Shaping a minibinder for a Ruminococcus zinc finger protein

The surface this binder covers has two parts: a patch of strands with aromatic and aliphatic side chains, and a stretch of helices where nonpolar residues lie among charged ones. It belongs to a zinc finger Ogr/Delta-type domain-containing protein from Ruminococcus.

Target sequence: MTKQNVRCDACGCAFVPEPKTQREGEIEYSFFNCDYCGKAYIVSVTDAALRRSIRKYRSLAEKLKGKPLSEETLRDVTVLKDANTKRAAELRQMYIREE

Starting binder, 94 residues: GDDDDDDDDKAYLLLLKIFLDEFILTNILKNGPFRDIKKSDIIFEVSADEDGNLIIYIYYNGSKRLKNYDILIYAIRVFARLFGFDIARIEIRQ

Here is the predicted structure of the unmutated complex.
């Protein structure tokens, strides 16, 4: 992958981000840091169940290529999406401090 | 059967749009650097190229021009890749 610079919104310096994944128990953080000021850019906070559920969502979407969306499938997807969104928000609230 | 109509991938793209819209807004925009971006100021559109790779268009119509959005685009790309979405291009339109 070609290295790309991004500009930190806190210090203004350009850096090449290096994404990392770190686990603490079942919680997985994905993030990268500014090389100059250290600001953390947290991309996601997930648990194992949420990661599996998101992967199932993606697999369901892939199987629908070239096919219409049935009412029952839309209902199931909506329930799954709402649950995943709620869980993602809960995990973020628990493990990422907001100011 | 025949899916030569204009809804060939509509269900697939709709599901991906729903996923990206909800998860990106929940995880990325509530991350500190982008928390001032309102959900109502952003519209996601998702299409696929001929190889099935996703193209994400982000339409921003907030009152202030987005600056330093390279960080936002990169975070979205990392997020998508973590969950197996192959994103070929992300474009922001202001």
């Amino acid at each position: 992958m070609t290295k790309q610079n991004v500009r930190c919104d806190a210090c203004g310096c350009a850096f090449v981000p290096e994404p990392k994944t770190q686990r603490e128990g079942e919680i997985e953080y994905s993030f990268f840091n500014c090389d100059y000021c250290g600001k953390a850019y947290i991309v996601s906070v997930t648990d194992a169940a949420l990661r599996r559920s998101i992967r199932k969502y993606r697999s369901l979407a892939e199987k629908l290529k070239g096919k219409p969306l049935s009412e029952e499938t839309l209902r199931d997807v909506t329930v799954l999406k709402d649950a995943n969104t709620k869980r993602a928000a809960e995990l973020r609230q628990m493990y990422i401090r907001e100011e | 059967g025949d899916d030569d109509d204009d809804d060939d991938d509509k269900a697939y793209l709709l599901l991906l749009k729903i996923f990206l819209d909800e998860f990106i807004l929940t995880n990325i925009l509530k991350n500190g650097p982008f928390r001032d971006i309102k959900k109502s100021d952003i519209i996601f559109e998702v299409s696929a190229d001929e190889d099935g790779n996703l193209i994400i268009y982000i339409y921003y119509n907030g009152s202030k021009r987005l600056k330093n959005y390279d960080i936002l685009i990169y975070a979205i790309r990392v997020f998508a890749r973590l969950f197996g979405f192959d994103i070929a291009r992300i474009e922001i339109r202001q």

The binder's first helix lies along the target's helices, while its second mainly covers the strands. Each trial mutates the parent, the best binder so far. However plausible they look, all structures and binding outcomes here are computed, not measured.

Is the D8L, I18V, Y74L variant worse at binding than the parent? Yes, it is predicted to be far worse. In the parent, D8 makes a backbone hydrogen bond with target G66, I18 rests against target K81, and Y74 meets target P17, P19 and F32. The variant cannot be placed reliably, so no single mutation can be blamed.

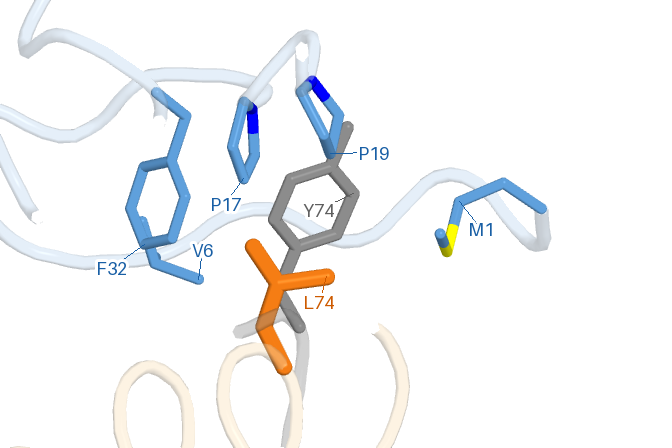
Y74L near target P17, P19 and F32, with the old side chain gray, the new one orange and target residues blue. In every panel, a dashed line is a polar contact in that particular model; the discussion ignores those that don't recur across predictions.

How does the A75W, F83V, F85P variant bind? Far more weakly than the parent, by prediction. Binder A75 grazes target F32 and V43, F83 contacts target T46, R51 and I54, and loop residue F85 leans on target R58. Crowding by tryptophan or the loss of aromatic packing could be responsible, but the variant's binding position is too uncertain to tell.

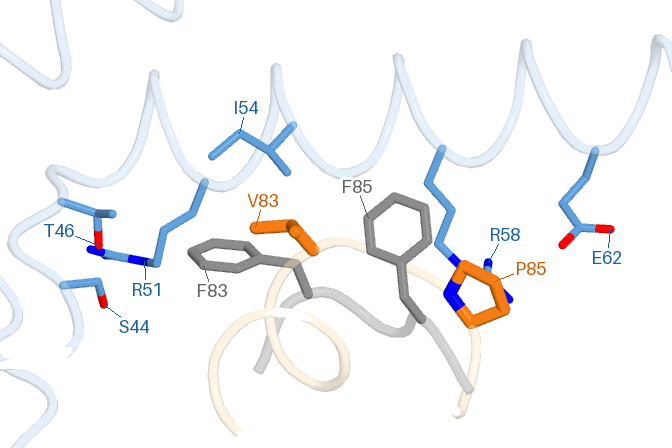
F83V and F85P laid onto the parent's pose, near target T46, R51, I54 and R58.

Does V78F gain or lose affinity? It gains predicted affinity and becomes the parent. Valine at this second-helix position reaches target P19 and V43, and phenylalanine adds target S30, F31 and F32. The broad ring probably covers the strands more fully.

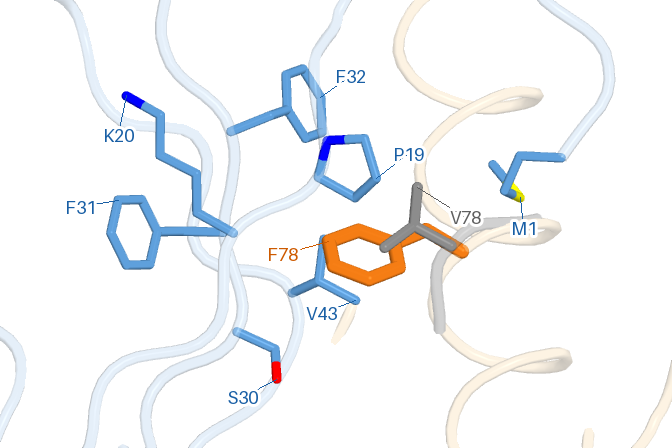
V78F with target P19, S30, F31, F32 and V43.

Does the N27Q, I43K, Y74I variant outperform the parent? No, it is predicted to underperform. Binder Q27 gains hydrogen bonds to the backbone of target V45 and A88, while position 43 has no lasting target contact either way. Isoleucine at 74 keeps target P17 and F32 but loses M1 and Q4, a possible cost that this trial does not isolate.

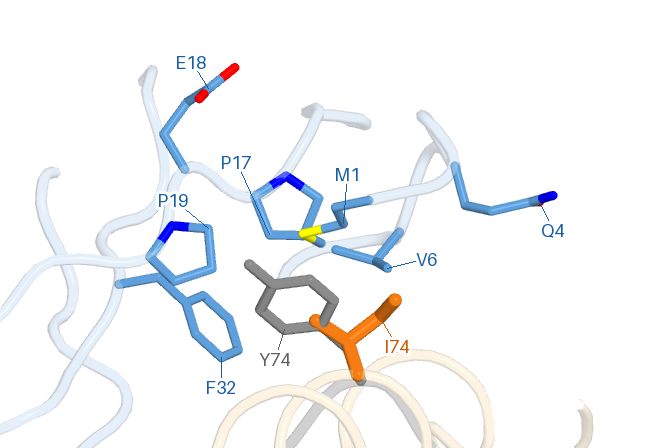
Y74I with target M1, Q4, P17 and F32.

Is the binder weaker or stronger with L15V? Neither, according to the prediction, so the parent stays. Both side chains reach from the first helix to target A61, L64 and V77, and the backbone hydrogen bond to target Y57 survives. A smaller aliphatic residue seems sufficient.

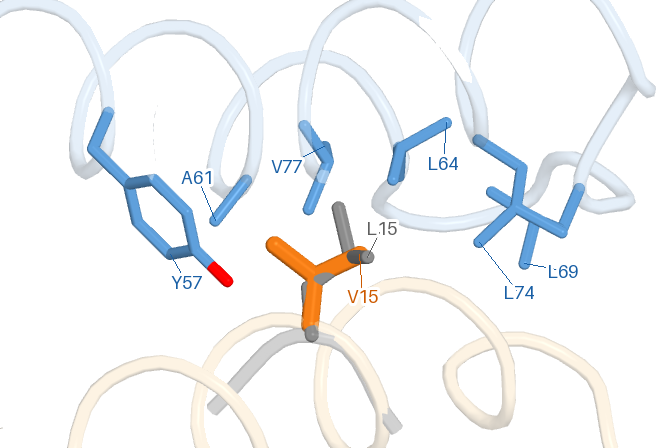
L15V among target Y57, A61, L64 and V77.

What do I18L, E22D and G32S do together? They improve predicted binding, and all are carried forward. Binder L18 touches target K81 as isoleucine does. The shorter acid, D22, adds a salt bridge to target K81 and a hydrogen bond to target T85, despite the like charge of target D82 nearby. In the binder's loop, S32 hydrogen-bonds to target D9 and K39, where glycine has no stable contact. These polar links may explain the gain, though credit cannot be divided.

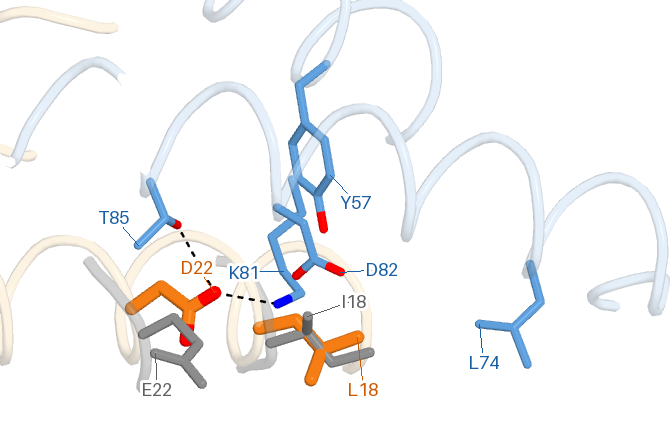
E22D and I18L near target K81, D82 and T85.

Is the P33R, L82Q, F83Y variant worse than the parent? Yes, its modelled binding is worse. Binder R33 keeps target D9 but loses proline's contact with target Y41. Binder Q82 trades packing against target S30 for hydrogen bonds to S30 and S44, and Y83 keeps target I54 without the backbone bond to target R58. New hydrogen bonds evidently do not guarantee a gain.

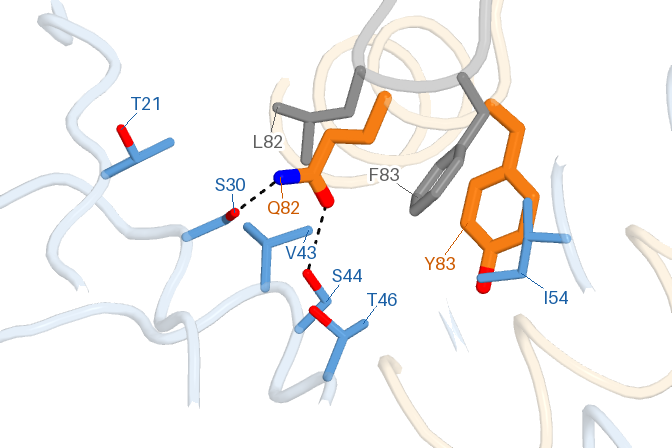
L82Q and F83Y near target S30, S44 and I54.

How does the A11Y, F19V, Y74L variant compare? It is predicted to bind much more weakly. Binder Y11 contacts target P68 in place of L64, V19 no longer reaches target I54, and L74 retains target P17 and F32. A poorer fit along the first helix is plausible, although losing the ring at 74 may also matter.

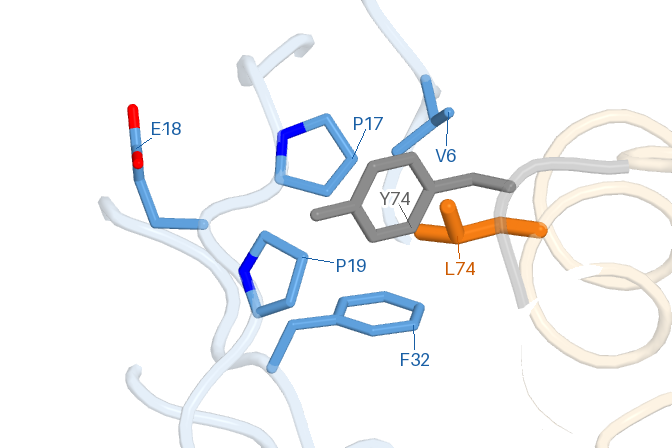
Y74L beside target P17, P19 and F32.

Do L18D, K30Y and P33Y raise or lower affinity? Together they lower computed affinity. Binder D18 only brushes target K81, despite their opposite charges. Binder Y30 still meets target R92, but Y33 loses target Y41 and scarcely reaches target D9. Thinner packing is a likely cause.

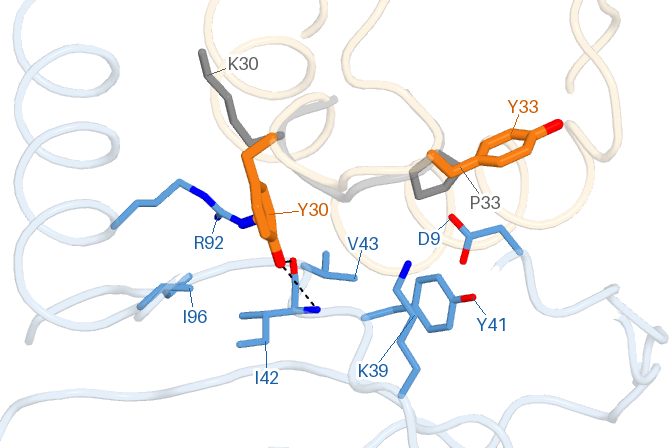
P33Y and K30Y near target D9, Y41 and R92.

Does Y12K outperform the parent? No, it is expected to underperform. The first-helix tyrosine lies against target A61, E62 and K65 and hydrogen-bonds to E62. Lysine holds none of these contacts, suggesting that a flexible positive charge cannot replace the ring and its hydroxyl, even near an acid.

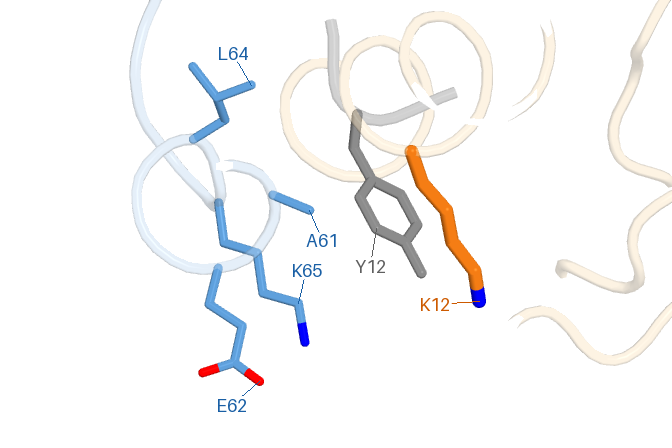
Y12K beside target A61, E62 and K65.

Is binding weaker or stronger with L14F, F19Y and F78V? Neither: it is predicted to be about the same, and the parent stays. Binder F14 settles against target L69, which leucine only skims, and Y19 keeps target I54 and Y57. Valine at 78 gives up target S30, F31 and F32. Since V78F helps alone, the other mutations may offset its reversal.

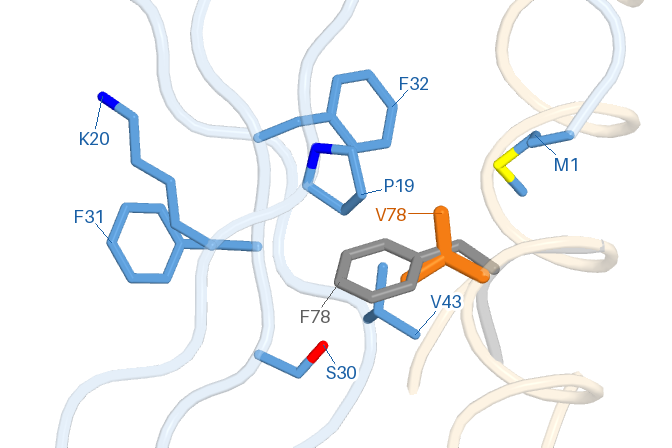
F78V with target P19, S30, F31, F32 and V43.

What effect does N68H have? It is predicted to outperform the parent and is carried forward. Asparagine in this binder loop makes only glancing contact with target R7 and D9. Histidine packs against that aspartate, perhaps because its polar ring offers more surface, and binder N31 gains packing with target I42.

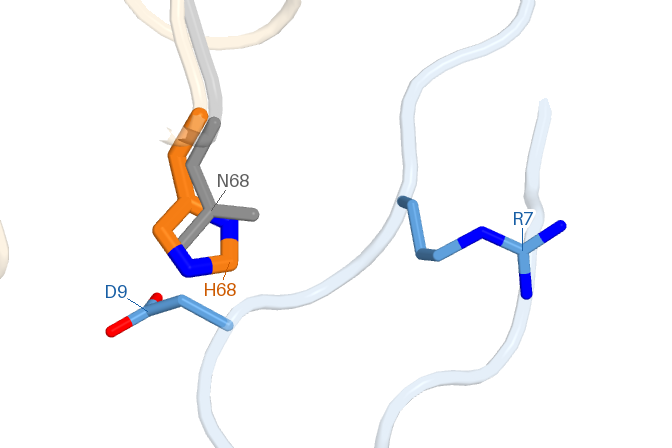
N68H beside target R7 and D9.

Is the G52E variant worse than the parent? No, its predicted binding is equivalent, and the mutation is not kept. Neither residue at this position in the binder's second strand engages the target consistently, which probably explains the tolerance.

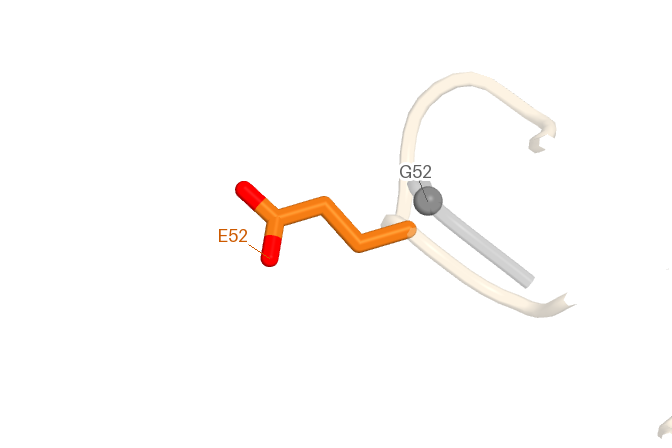
G52E, with no target residue close enough to draw.

How does the binder fare with F83Y alone? It is modelled to bind more weakly. The second-helix ring still meets target I54 and gains a hydrogen bond to target S44, but the backbone bond to target R58 goes, as does binder N31's packing with target Y41 and I42. Accommodating the hydroxyl may disturb the wider fit.

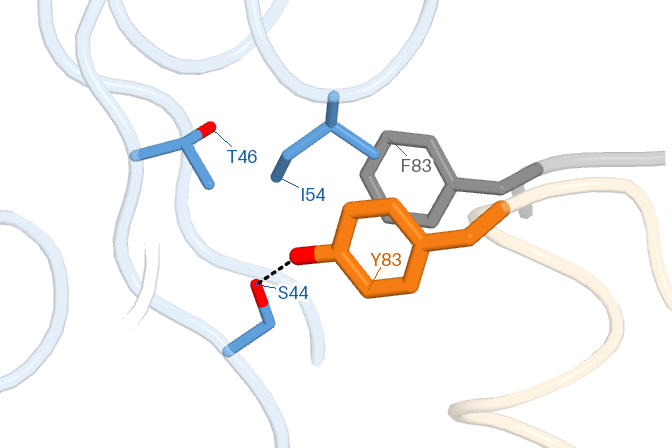
F83Y near target S44, T46 and I54.

Does the L15I, F19N, I71V variant gain or lose affinity? It loses a great deal of predicted affinity. The binder shifts: I15 leaves target Y57, A61, L64 and V77, and N19 meets target K81 instead of I54 and Y57. Binder V71 keeps target V6 and Y41 and adds F32. A small polar residue at 19 may undermine the first helix's nonpolar packing, though its effect is not isolated.

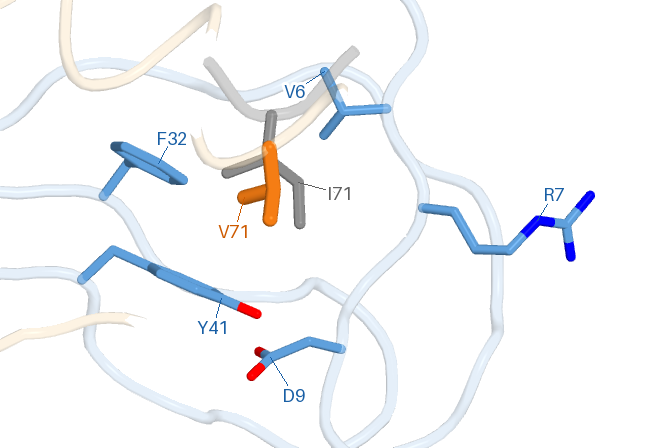
I71V among target V6, F32 and Y41.

Does Y12K outperform the parent now that H68 is present? No, it again underperforms in the prediction. Tyrosine's contacts with target A61, E62 and K65 disappear, along with the hydrogen bonds from binder D8 and D9 to target G66. The tyrosine may help seat this end of the helix.

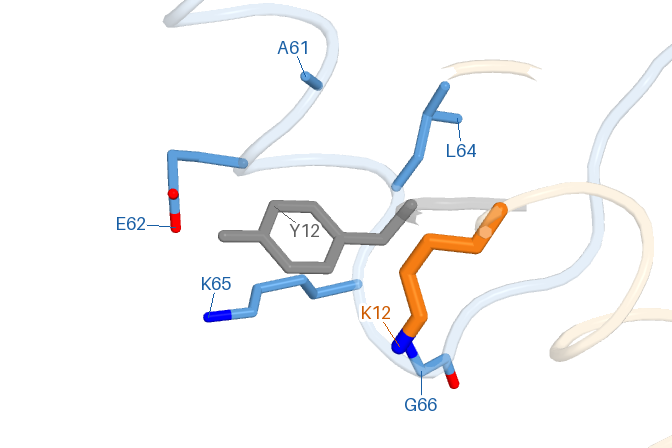
Y12K near target A61, E62, K65 and G66.

Is binding weaker or stronger with N27Q alone? Neither, as computed, so the parent stays. First-helix Q27 keeps the backbone bond to target R92 and adds hydrogen bonds to target V45, A88 and R92, without evident benefit. This suggests that the earlier loss came from Y74I or I43K, although the parent differs.

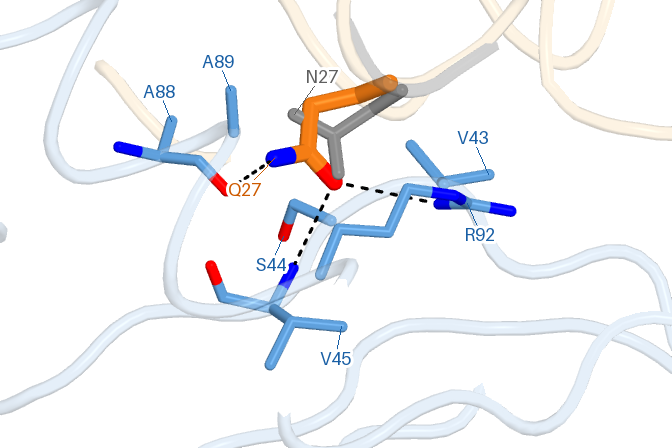
N27Q near target V45, A88 and R92.

The best design carries I18L, E22D, G32S, N68H and V78F, and is predicted to bind far better than the start, with a confidently modelled interface.

Final sequence: GDDDDDDDDKAYLLLLKLFLDDFILTNILKNSPFRDIKKSDIIFEVSADEDGNLIIYIYYNGSKRLKHYDILIYAIRFFARLFGFDIARIEIRQ

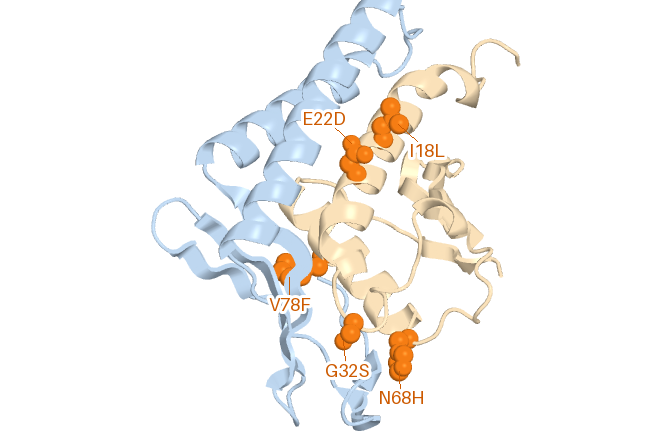
The final complex, with the target pale blue, the binder pale orange and side chains that differ from the start as orange spheres.

What does this target want from a binder? Along its helices, the predictions favor tyrosine at binder position 12, leucine or valine at 15, probably an aromatic ring at 19, and phenylalanine at 83. Over its strands they favor phenylalanine at binder position 78, with histidine at 68 beside target D9. Binder Y74 seems worth keeping, though it is only ever replaced alongside other mutations. Binder L18, D22 and S32 are favored as a set, pairing packing with polar links to target K81, T85 and K39.

The predictions argue against lysine at binder position 12, tyrosine at 83, and combinations that strip several rings from the interface. Extra hydrogen bonds appear to be no dependable substitute for packing that already fits.